The binder covers a patch of strands and loops on the regulator of nucleoside diphosphate kinase from Hyphomicrobiales. This surface offers a phenylalanine, neighboring valines and an accessible strand backbone, flanked by a loop glutamate and a helical lysine. The binder is a 118-residue nanobody. All structures and binding effects here are computed, and none has been tested experimentally.

Target sequence: MSVKYETKLPEIFIGDKDFEQLNNIAEAATNAASDVADQLMDELERAVIVPQTKLSDEVVQMGSYVSFITSDGFDRSFQLVLPRDADVSNGKISILTPIGAALIGLSGGQTIPWKTSDGRILDLTVRTVSQVPPPWC

Starting nanobody: QVQLVESGGGLVQPGGSLRLSCAASGFTFSDYGMIWVRQAPGKGPEWIAYISKGGRYVRDDSTKGRFTISRDNAKNTLYLQMTSLKPEDTALYYCARGKGNVETYDYRGPGTQVTVSS

Structure prediction before any mutation:
């Protein structure tokens, strides 16, 4: 048995303005989103808070365009948005989804365990992060 | 009791390099993010860089590419590698223990003087 698993989640960096907004969103979440809101609150509690203007463009923030790959082979891109702006058919994924909440504050190359809606645990790896629309948008 | 002791400062020519060290004791170093701050004569404190307990870092844009923060948790030591030094980098450099966000700290050391002069 390994004792190397005391810290199982990677550190996340969150801008101070996003931190305030995300707390408000998670506290206001309804029953349908309560599990994801709890996940997001736990992540916010462990986050390193950075002044928004000093947060690197390589960090996933609200509004970021993110490319990622899962251990079961999905390679996806999306823009991370507020719940009211979600539009899956146009690649806009809400922060109040398991995948959205898992990505906030990560940088390229980081991997996090991610539980799918059907209960499987996958590895989710961030590939690229951009704060401007990439060419394929 | 928390102690932070900086070293490695000195007089260096413009374009030169220095490596600052900060020896930490009195707390579990690997549980904390760490900060370098500097203060030039007649100016307020200026945040330089933060490194998380896991080794990710954030740097102020004004020193982008010239200063690299790092840590060795086995030696309880924080480092600042400075290159391409300029006269405006002349300051007292402080090591500080982070508290919550990258600019907030609860303890700092006495500092080490860096003087860049031709």
């Amino acid at each position: 048995m390994s004792v190397k698993y005391e810290t199982k989640l990677p550190e996340i960096f969150i801008g101070d303005k996003d931190f305030e907004q995300l707390n408000n969103i998670a506290e206001a979440a309804t029953n349908a989103a309560s599990d994801v809101a709890d996940q997001l609150m736990d992540e916010l509690e462990r986050a390193v808070i950075v002044p928004q203007t000093k947060l690197s463009d390589e960090v996933v923030q609200m509004g970021s365009y993110v490319s990622f790959i899962t251990s079961d082979g999905f390679d996806r891109s999306f823009q991370l948005v507020l719940p009211r702006d979600a539009d899956v058919s146009n690649g806009k994924i809400s922060i109040l989804t398991p995948i959205g909440a898992a990505l906030i504050g990560l940088s390229g190359g980081q991997t996090i365990p991610w539980k799918t809606s059907d209960g499987r645990i996958l590895d989710l790896t961030v590939r690229t992060v951009s704060q401007v629309p990439p060419p394929w948008c | 009791q928390v102690q932070l002791v900086e070293s490695g400062g000195g007089l260096v020519q413009p374009g030169g390099s220095l490596r600052l060290s900060c020896a930490a004791s009195g707390f579990t170093f690997s549980d904390y993010g760490m900060i370098w701050v500097r203060q030039a004569p007649g100016k307020g404190p200026e945040w330089i860089a933060y490194i998380s307990k896991g080794g990710r870092y954030v740097r102020d844009d004004s020193t982008k590419g010239r200063f690299t923060i790092s840590r060795d948790n086995a030696k309880n030591t924080l480092y600042l590698q400075m290159t391409s030094l300029k006269p405006e980098d002349t300051a007292l450099y402080y090591c500080a223990r982070g508290k919550g966000n990258v600019e907030t700290y609860d303890y700092r050391g006495p500092g080490t003087q860096v003087t860049v002069s031709s």

Numbering is sequential along each chain and follows no antibody scheme. Initially, the binder's CDR2 sits against target Glu11, Phe13, Val48 and Val50, while CDR3 meets target Ile49, Val50 and Pro51. Binder framework residues Trp47 and Asp60 contact target Lys54.

## Trial 1: Glu103

The thing to know about p.Glu103Gly is that it weakens the predicted interaction relative to the starting design. Binder Glu103, in CDR3, rests against target Pro51. Glycine removes that side chain and may loosen the loop, though the variant cannot be placed reliably.

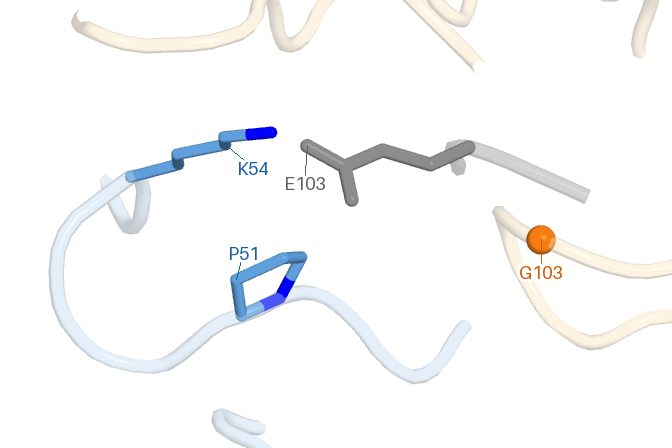
The p.Glu103Gly site near target Pro51 and Lys54, with the old side chain gray, the new residue orange and target residues blue. Each close-up shows one of several predicted models, with close polar atoms joined by dashes; only those that persist from model to model count as bonds in the text.

## Trial 2: Ser52 and Val102

For p.Ser52Val + p.Val102Ser, the prediction is weaker binding than the starting design. In CDR2, binder Ser52 hydrogen-bonds to target Glu11 and touches Phe13. In CDR3, Val102 pairs its backbone with target Ile49 and lies against Val50. No dependable pose emerges, and losing either the hydroxyl at 52 or the hydrophobic side chain at 102 could be responsible.

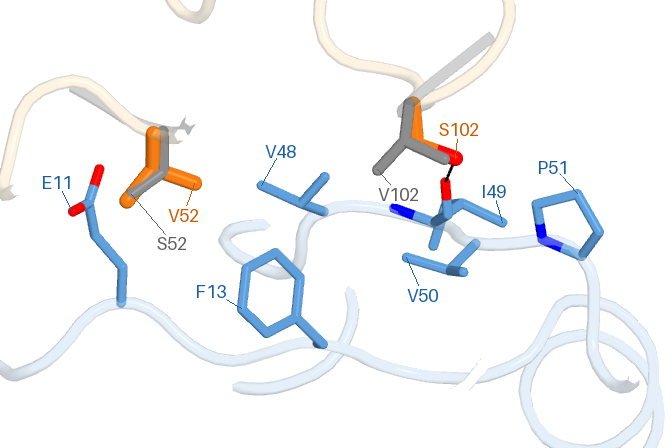
The p.Ser52Val + p.Val102Ser sites with target Glu11, Phe13, Ile49 and Val50.

## Trial 3: Arg56 and Val102

According to the prediction, p.Arg56Asp + p.Val102Met binds worse than the starting design. Binder Arg56, in CDR2, touches target Phe13 and hydrogen-bonds to Ser107, Gln110 and the backbones of Glu11 and Gly105. Aspartate is shorter and may repel target Glu11, while methionine may fit poorly beside Val50. The new contacts are uncertain.

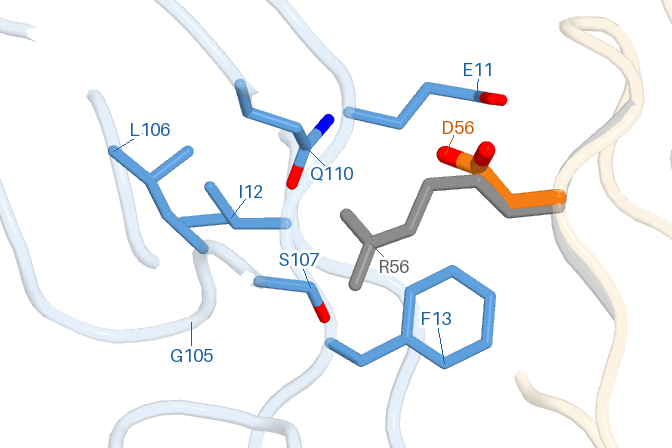
The p.Arg56Asp site, overlaid on the earlier pose, near target Glu11, Phe13, Ser107 and Gln110.

## Trial 4: Gly54 and Val58

Compared with the starting design, p.Gly54His + p.Val58Ile is predicted to reduce affinity. In CDR2, the Gly54 backbone hydrogen-bonds to target Glu11, and binder Val58 nestles against target Phe13 and Val50. Either larger residue might crowd the interface, but no trustworthy pose confirms this.

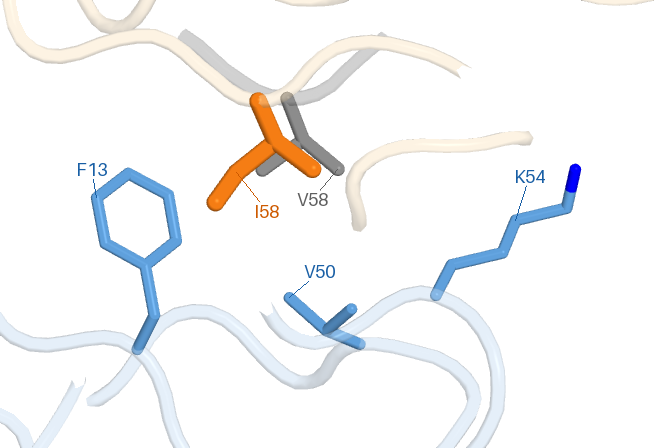
The p.Val58Ile site beside target Phe13, Val50 and Lys54.

## Trial 5: Ser52 and Gly55

Modeling suggests that p.Ser52His + p.Gly55His hinders recognition relative to the starting design. Binder Gly55 has no lasting target contact, but its flexibility may help CDR2 turn. Histidine at 52 replaces the small hydroxyl that bonds to target Glu11. The variant's placement is unresolved, so both explanations are tentative.

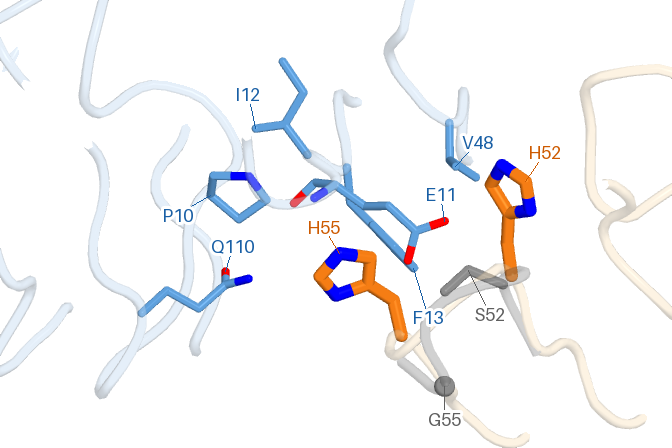
The p.Ser52His + p.Gly55His sites, overlaid on the earlier pose, near target Pro10, Glu11 and Phe13.

## Trial 6: Arg56 and Gly100

The main point about p.Arg56Tyr + p.Gly100Ser is that it greatly strengthens the predicted interaction over the starting design. Both mutations carry forward. In CDR3, Gly100 only grazes target Ala47, Val48 and Ile49, whereas Ser100 forms a backbone-to-backbone hydrogen bond with Ile49. Binder Tyr56 stays against target Phe13 but gives up arginine's hydrogen bonds. Binder Val58 also loses contact with Phe13, and Asp60 loses its salt bridge to target Lys54.

Serine may steady the loop, and an aromatic ring may suit Phe13, but neither mutation is tested alone.

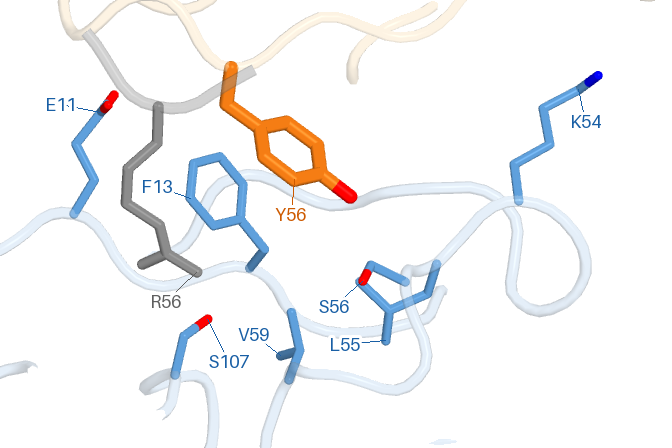
The p.Arg56Tyr site with target Glu11, Phe13, Ser56 and Val59.

## Trial 7: Arg59

For p.Arg59Asp, predicted binding improves on the best design so far, and the mutation carries forward. In CDR2, Arg59 only brushes target Lys54, while Asp59 makes a backbone hydrogen bond to it. Binder Lys53 also gains a backbone hydrogen bond to target Glu11. Replacing a positive charge with a negative one near the target lysine plausibly eases the approach.

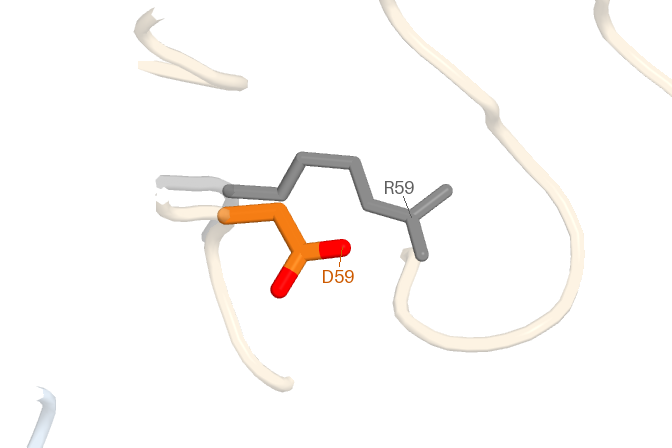
The p.Arg59Asp site, with no target residue close enough to be drawn.

## Trial 8: Ser100

According to the prediction, p.Ser100Leu binds far worse than the best design so far. Leucine retains the backbone bond to target Ile49, and binder Tyr56 gains contact with target Val59. However, framework Asp61 loses the salt bridge it now makes with target Lys54. The added bulk may alter how the nanobody sits.

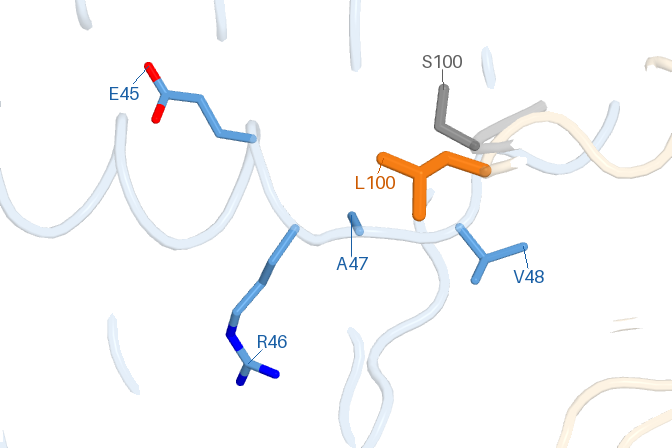
The p.Ser100Leu site beside target Glu45, Arg46, Ala47 and Val48.

## Trial 9: Tyr56 and Val58

Against the best design so far, p.Tyr56Val + p.Val58Glu is predicted to reduce affinity sharply. At this stage, binder Tyr56 touches target Phe13 and Ser56 and hydrogen-bonds to the latter's backbone, while binder Val58 contacts target Val50 and Lys54. The variant has no reliable pose. Valine lacks tyrosine's reach and hydroxyl, and glutamate probably brings charge against nonpolar surface.

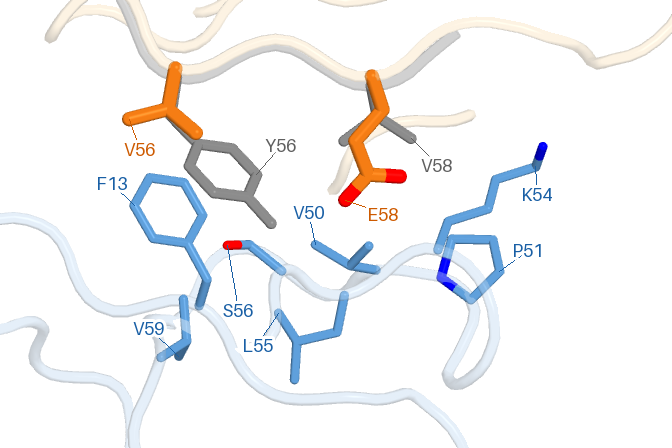
The p.Tyr56Val + p.Val58Glu sites, overlaid on the earlier pose, near target Phe13, Val50, Lys54 and Ser56.

## Trial 10: Ser52 and Val102

Modeling suggests that p.Ser52Tyr + p.Val102Met severely hinders recognition compared with the best design so far. Tyrosine may be too large for serine's place by target Glu11 and Phe13, and methionine may not match valine's fit against Val50. Without a credible pose, the cause stays open.

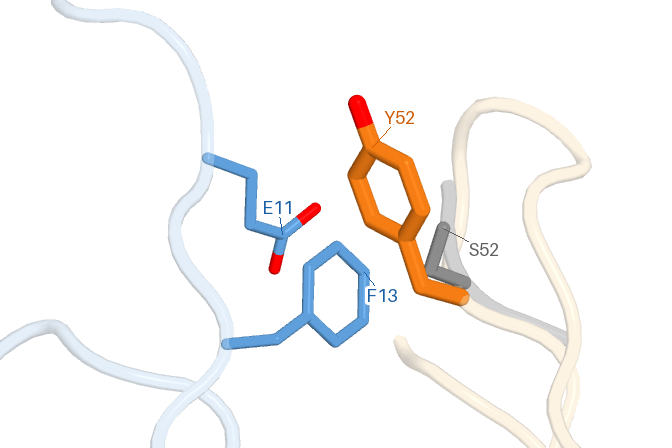
The p.Ser52Tyr site beside target Glu11 and Phe13.

## Trial 11: Asp31 and Ser100

The thing to know about p.Asp31Asn + p.Ser100Ala is that its predicted interaction is weaker than that of the best design so far. In CDR1, Asp31 skims target Lys8, and Asn31 has no persistent contact. Ala100 keeps the backbone bond to target Ile49, but binder Lys53 loses its bond to Glu11. Serine's polarity may matter, although the two mutations cannot be separated.

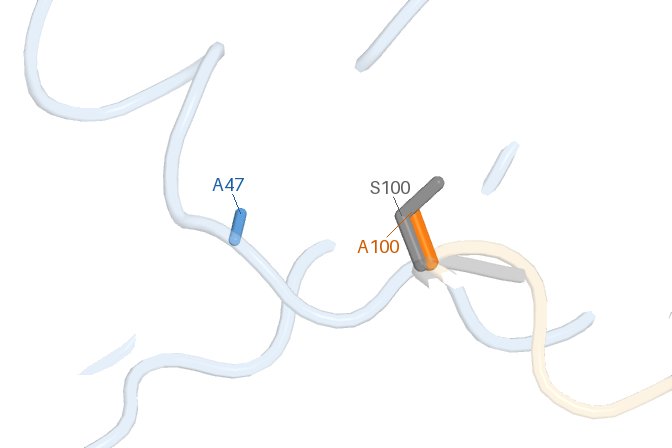
The p.Ser100Ala site next to target Ala47.

## Trial 12: Lys53 and Gly55

For p.Lys53Arg + p.Gly55Tyr, predicted binding falls far below the best design so far. Binder Arg53 still touches target Glu11 but lacks lysine's backbone bond, Tyr55 finds no steady partner, and the binder shifts position. Either substitution may distort the CDR2 turn.

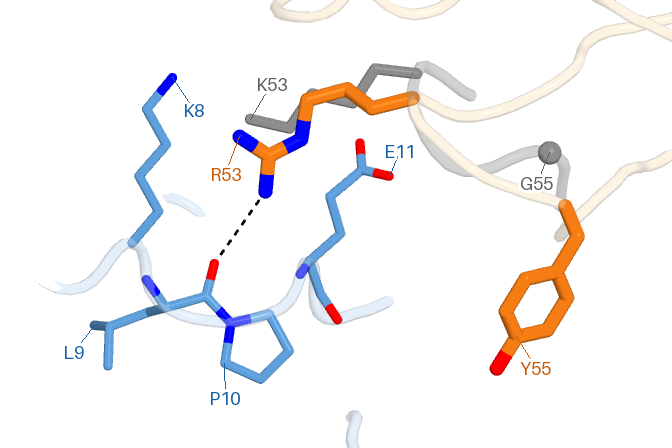
The p.Lys53Arg + p.Gly55Tyr sites near target Lys8, Leu9, Pro10 and Glu11.

## Trial 13: Val58

According to the prediction, p.Val58Asp binds far worse than the best design so far. Valine lies against target Val50 and Lys54, whereas the variant cannot be positioned with confidence. Losing nonpolar contact and partly burying a carboxylate probably outweigh any attraction to the lysine.

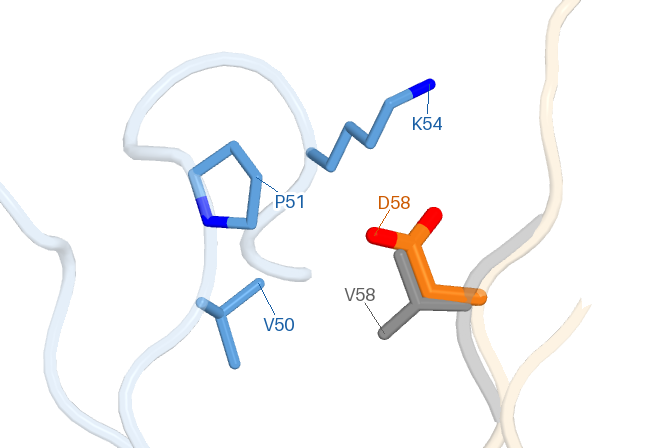
The p.Val58Asp site, overlaid on the earlier pose, near target Val50, Pro51 and Lys54.

## Trial 14: Ser100

Compared with the best design so far, p.Ser100Met is expected to lower affinity greatly. Methionine keeps the backbone bond to target Ile49 and adds packing against Phe19, Glu45, Ala47 and Ile49. Binder Lys53, however, loses its backbone bond to target Glu11, suggesting that accommodating methionine disturbs CDR2.

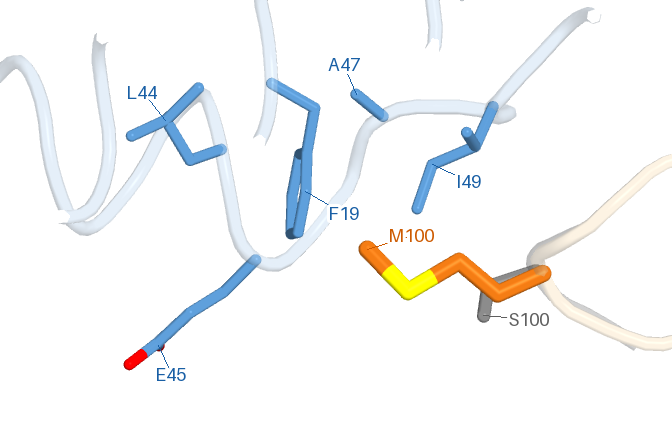
The p.Ser100Met site among target Phe19, Glu45, Ala47 and Ile49.

## Trial 15: Ser100

Modeling suggests that p.Ser100Ile strongly impairs recognition relative to the best design so far. Isoleucine loses the backbone bond and only grazes target Ala47, Val48 and Ile49. Its branching near the backbone may hold CDR3 away from the strand.

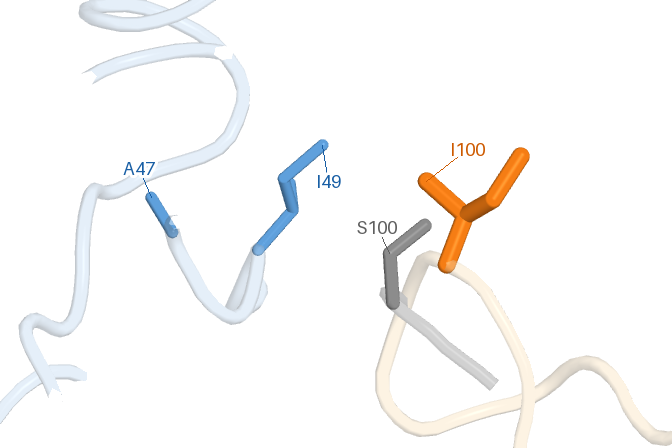
The p.Ser100Ile site beside target Ala47 and Ile49.

## What this surface favors

The best design overall comes from trial 7 and carries p.Arg56Tyr + p.Arg59Asp + p.Gly100Ser. It is predicted to bind far better than the start, with moderate confidence in the modeled interface.

Final nanobody: QVQLVESGGGLVQPGGSLRLSCAASGFTFSDYGMIWVRQAPGKGPEWIAYISKGGYYVDDDSTKGRFTISRDNAKNTLYLQMTSLKPEDTALYYCARGKSNVETYDYRGPGTQVTVSS

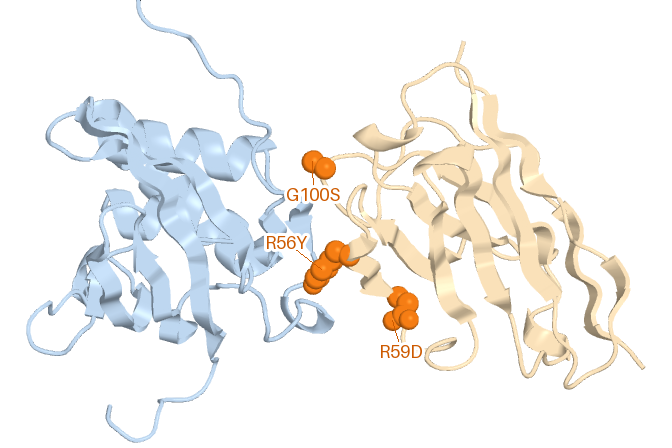
The final complex, with the target pale blue, the binder pale orange and side chains that differ from the start as orange spheres.

The predictions favor a CDR2 that holds target Glu11 through the binder's Ser52 and the backbones of Lys53 and Gly54. Binder Tyr50, Tyr56 and Val58 cover target Val48, Phe13 and Val50 with aromatic or compact nonpolar side chains, while acidic Asp59 and Asp61 meet target Lys54. In CDR3, small polar Ser100 and hydrophobic Val102 pair with the backbone of target Ile49.

The clearest things to avoid are bulky hydrophobic residues at binder position 100, even when they add contacts, and negative charge at 58. Glycine at 103 is also disfavored. Enlarging Ser52 or replacing Gly54, Gly55 or Val102 looks risky, though that evidence comes only from paired mutations.